Engineer: The target is a ProQ/FinO domain-containing protein from Betaproteobacteria: MPNIPQHRDPVLAQLIAAYPAFRDTRPLALGIHKLIMAAHPEIDKGALRKTLQRYTAATKYLKAIAAGGARFGLDGQPAGEITAEQQKQAADSVKERFRKQAEQRREMLKAQEHQTKLNQLVDKFKQR

The starting antibody Fv, with heavy (HC) and light (LC) chains each numbered sequentially, is: VH: QVQLQESGPGLVKPSQTLSLTCTVSAYNEDIPYDWNWIRQHPGKGLEWIGYIDFFDDTKYNPSLKSRVTISRDTSKNQFSLKLSSVTAADTAVYYCARQGGYGSFPSWGQGTTLTVSS VL: DIQMTQSPSSLSASVGDRVTITCRASQNIDDEFAWYQQKPGKVPKPLIYSATNLQSGVPSRFSGSGSGTDFTLTISSLQPEDVATYFCHQSYSDPQTFGAGTKLELK

Analyst: The complexes are computed models, so every structure and binding outcome is a prediction rather than a measurement.

Engineer: What does HC D34E, in CDR-H1, do?

Analyst: This mutant is predicted to bind far more weakly, so the parent sequence stays. HC Asp34 forms a salt bridge with target Arg49 and a hydrogen bond with target Gln53, whereas the mutant cannot be placed reliably on the target. Glutamate keeps the charge, which suggests that its extra methylene group fits poorly here.

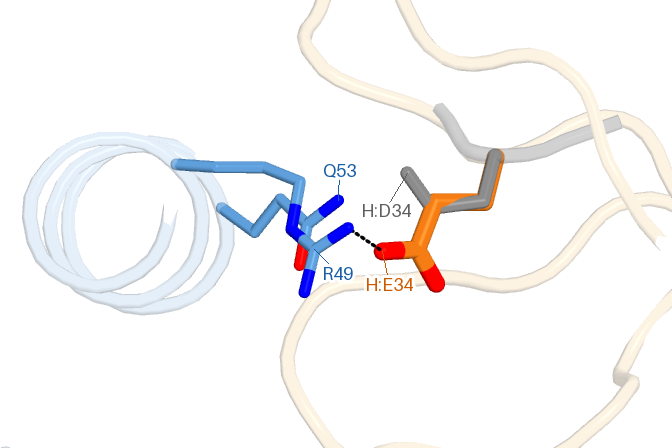
HC D34E beside target Arg49 and Gln53, with the old side chain in gray, the new one in orange and target residues in blue. Dashes in these pictures mark polar contacts in a single prediction; the discussion ignores those that don't recur across predictions.

Engineer: What about HC Y33D in CDR-H1 together with HC F54M in CDR-H2?

Analyst: The pair is predicted to bind more tightly and enters the parent sequence. HC residue 33 only grazes target Gln53 either way. HC Met54 lies against target His33, Arg49 and Gln53, as the phenylalanine does, and adds a backbone hydrogen bond to that histidine.

Nearby, HC Asp30 gains packing and a hydrogen bond with target Tyr61, and HC Ile31 meets target Leu52, while HC Pro32 and Phe55 give up some packing. A flexible methionine may let the loops settle differently, but neither mutation can be credited alone.

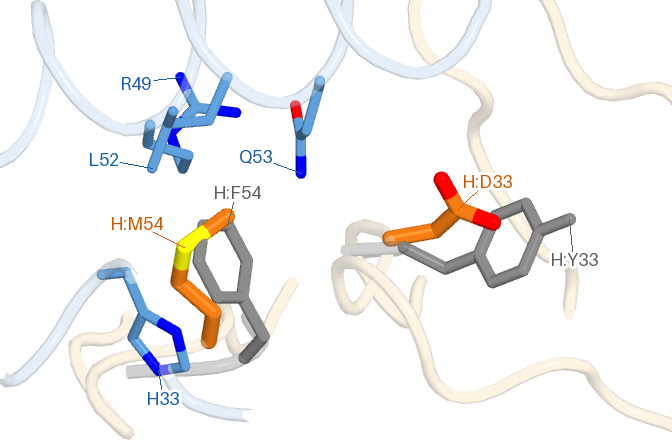
HC F54M and Y33D with target His33, Arg49, Leu52 and Gln53.

Engineer: How does HC A26K in CDR-H1 compare?

Analyst: Predicted binding is about the same, and the alanine stays. It only brushes target Gln89, and the lysine finds no lasting partner, so the added charge seems to have little to act on.

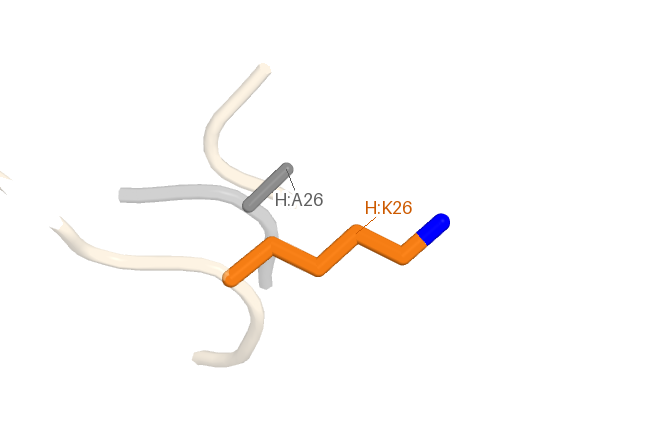
HC A26K, with no target residue near enough to draw.

Engineer: And HC Y51F in CDR-H2 with HC Y102W in CDR-H3?

Analyst: The models show no real change in binding, so neither is kept. HC Tyr51 hydrogen-bonds to target Arg49, while phenylalanine, lacking the hydroxyl, simply rests against it. HC Tyr102 contacts target Pro2 and Ala57 and hydrogen-bonds to the latter's backbone, while tryptophan lies against target Ile4 and Arg54 instead.

The binder shifts, giving HC Gly101 a backbone hydrogen bond to target Arg54 but costing LC contacts with target Lys100 and Glu103. The gains and losses may cancel.

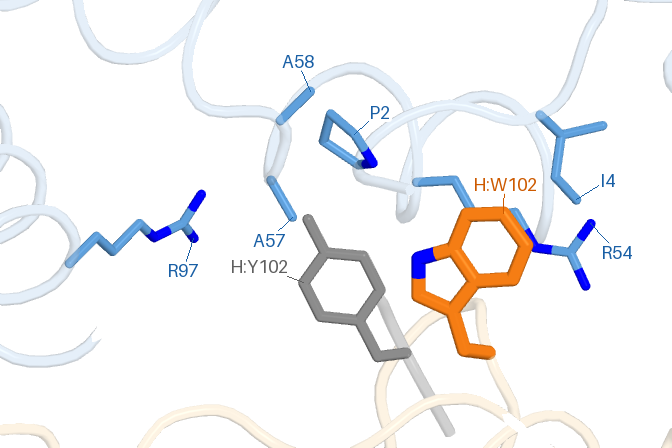
HC Y102W with target Pro2, Ile4, Arg54, Ala57, Ala58 and Arg97.

Engineer: What happens with HC P32M in CDR-H1?

Analyst: It is predicted to bind more tightly and becomes the parent sequence. The proline touches target His33, whereas methionine reaches target Leu52 and Thr56, keeping the backbone hydrogen bond to target Gln53. A longer nonpolar side chain plausibly suits this patch of helix.

The binder also moves. HC Glu29 meets target Leu30, HC Met54 meets target Leu52, and HC Gly101 forms a backbone hydrogen bond to target Arg54, while HC Asp30 and Ile31 lose packing. The benefit may therefore extend beyond the new side chain.

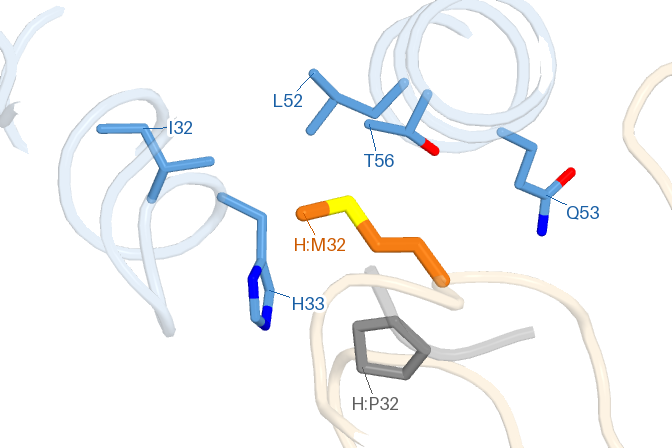
HC P32M with target Ile32, His33, Leu52, Gln53 and Thr56.

Engineer: What of HC I31G in CDR-H1 combined with LC Q96L in CDR-L3?

Analyst: Together they give a mutant predicted to bind more tightly, and both are carried forward. Their own contacts do not explain it: HC Ile31 only skims target Gln89, and neither the glycine nor either residue at LC position 96 holds on to the target.

As the binder repositions, HC Asn28 gains contact with target Glu85, HC Glu29 hydrogen-bonds to target Gln89, and HC Asp30 packs against target Tyr61 again. The contacts just gained by HC Glu29, Met54 and Gly101 disappear. Glycine may free the loop to rearrange, but the LC mutation could contribute too.

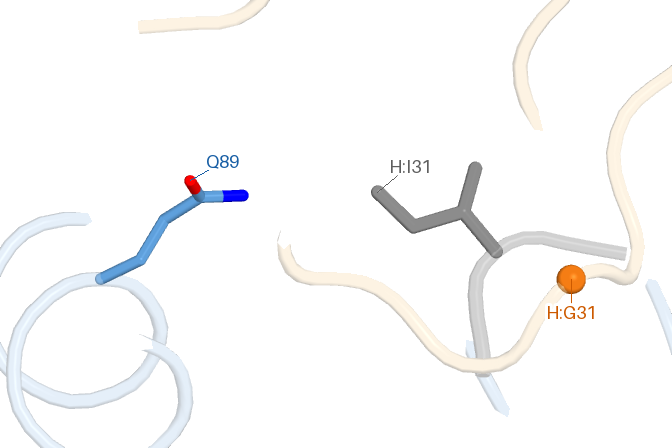
HC I31G with target Gln89.

Engineer: How do HC N28F in CDR-H1 and HC P106F in CDR-H3 fare?

Analyst: That mutant is predicted to bind more weakly and is set aside. HC Asn28 sits against target Glu85, Gln86 and Gln89, but phenylalanine makes no stable contact. HC Glu29 also loses its hydrogen bond to target Gln89, and HC Asp30 lets go of target Tyr61.

An aromatic ring may be a poor match for this polar patch. HC residue 106 has no persistent target contact in either form, though replacing its proline could matter indirectly.

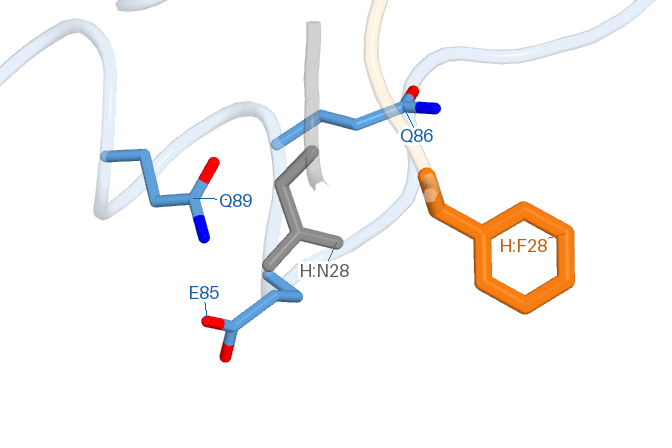
HC N28F with target Glu85, Gln86 and Gln89.

Engineer: What does HC D53K do in CDR-H2?

Analyst: With lysine there, the antibody is predicted to bind far more weakly, so the aspartate stays. HC Asp53 packs against target Arg49 and forms a salt bridge with it, while the mutant yields no dependable bound structure. The likely cause is that a longer, positive side chain both removes the bridge and repels the arginine.

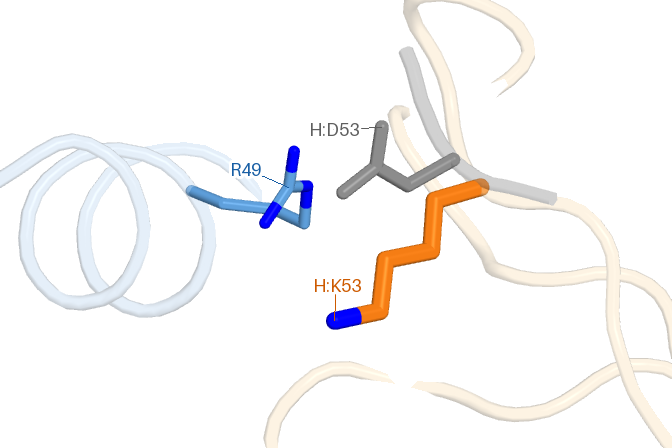
HC D53K with target Arg49.

Engineer: And LC N53D in CDR-L2?

Analyst: Binding is predicted to be essentially unchanged, and the parent sequence stands. LC Asn53 touches target Met1, and aspartate has no steady partner. That contact at the tip of the target chain appears to count for little.

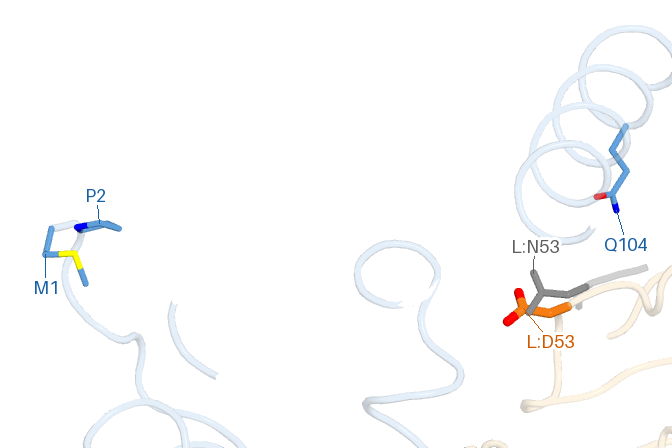
LC N53D with target Met1, Pro2 and Gln104.

Engineer: What about HC F55V and HC D57E, both in CDR-H2?

Analyst: This combination is predicted to bind far more weakly and is dropped. In the parent sequence, HC Phe55 covers target His33, Met37 and Lys45, and HC Asp57 forms a salt bridge with that lysine. The mutant's placement is too uncertain to assign contacts. Valine may be too small to replace the ring, or glutamate too long for its site, and this pair cannot separate the two.

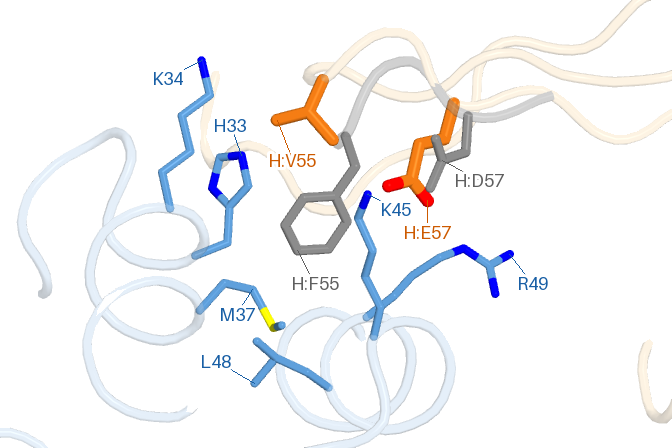
HC F55V and D57E, overlaid on the parent sequence's pose, with target His33, Lys34, Met37, Lys45, Leu48 and Arg49.

Engineer: How about LC T52P in CDR-L2 with LC Y92F in CDR-L3?

Analyst: They leave predicted binding about level, so neither is adopted. LC Thr52 is at the edge of contact with target Gln104, as LC Tyr92 is with target Lys50. Each replacement makes a backbone hydrogen bond to the same partner. The contacts do not explain why these bonds bring no gain.

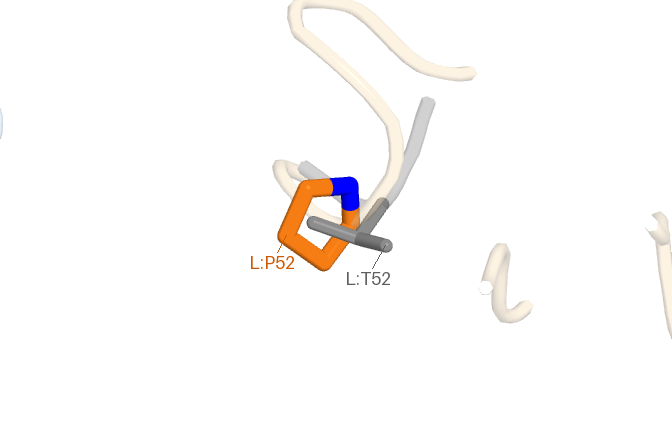
LC T52P, with no target residue within drawing range.

Engineer: What does HC D57L do?

Analyst: It is predicted to bind about as tightly as the parent sequence, which is retained. Leucine trades the salt bridge with target Lys45 for packing against it, presumably along the lysine's hydrocarbon stretch. The charge thus seems dispensable. That points toward HC F55V as the trouble in the earlier pair, although HC D57E is not tested alone.

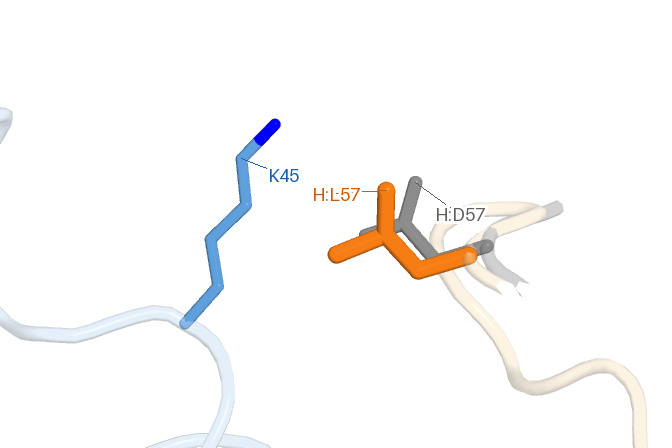
HC D57L with target Lys45.

Engineer: And HC D53Y?

Analyst: The tyrosine mutant is predicted to bind more weakly and is not kept. It still lies against target Arg49 but has no salt bridge. HC Met54 loses its backbone hydrogen bond to target His33 and its contact with target Gln53, and new packing by neighbors on target Lys34, Leu48 and Arg49 apparently fails to compensate. Taken with the lysine result, this suggests a preference for a small, negative side chain.

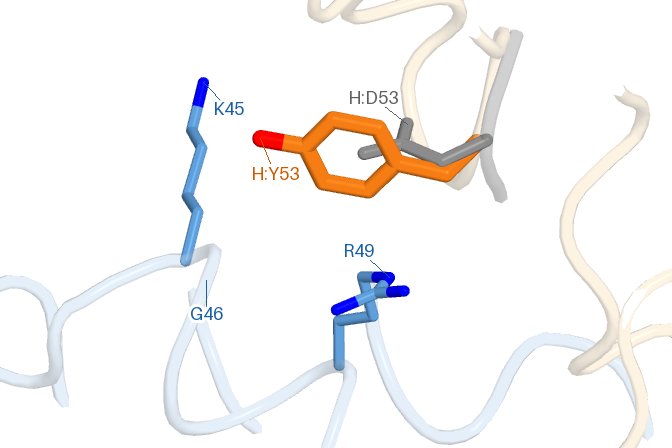
HC D53Y with target Lys45, Gly46 and Arg49.

Engineer: What happens with HC D34T?

Analyst: The prediction is for similar binding, so the aspartate remains. Threonine keeps the hydrogen bond to target Gln53 and loses the salt bridge with target Arg49, while LC Ser60 gains contact with target Glu107. Since threonine is tolerated and glutamate is not, compact size seems to matter more here than charge.

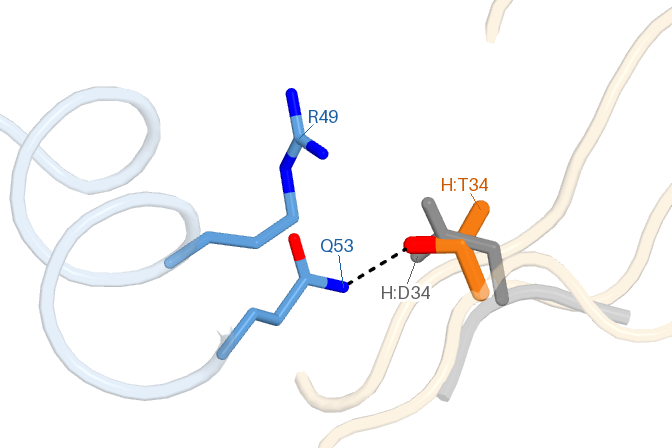
HC D34T with target Arg49 and Gln53.

Engineer: Which design is best overall?

Analyst: The one carrying HC I31G, P32M, Y33D and F54M with LC Q96L. It is predicted to bind far more tightly than the start, and its interface is modeled with confidence: VH: QVQLQESGPGLVKPSQTLSLTCTVSAYNEDGMDDWNWIRQHPGKGLEWIGYIDMFDDTKYNPSLKSRVTISRDTSKNQFSLKLSSVTAADTAVYYCARQGGYGSFPSWGQGTTLTVSS VL: DIQMTQSPSSLSASVGDRVTITCRASQNIDDEFAWYQQKPGKVPKPLIYSATNLQSGVPSRFSGSGSGTDFTLTISSLQPEDVATYFCHQSYSDPLTFGAGTKLELK

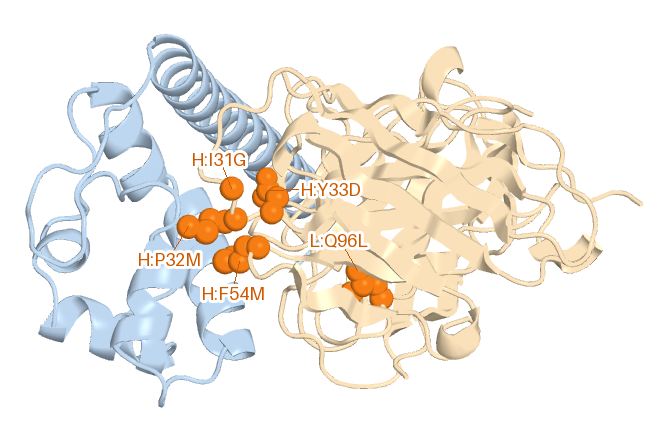
The whole final complex, with the target in pale blue, the binder in pale orange and side chains that differ from the start as orange spheres.

Engineer: What does this target want from a binder?

Analyst: The predictions favor compact polar residues around target Arg49 and Gln53: aspartate at HC 53 and a short hydrogen-bonding side chain at HC 34. Beside them, they favor nonpolar packing, with methionine at HC 32 against target Leu52 and Thr56, and probably a large ring at HC 55 against target His33, Met37 and Lys45. Methionine at HC 54, glycine at HC 31 and a small polar residue at HC 28 are supported only by paired mutations.

Acidic residues also meet other positive patches, HC Asp30 at target Arg71 and LC Glu32 at target Lys50 and Arg54, though no mutant tests them. HC 57 accepts either aspartate or leucine.

The predictions argue against lysine or tyrosine at HC 53, glutamate at HC 34, and the HC pairs F55V with D57E and N28F with P106F.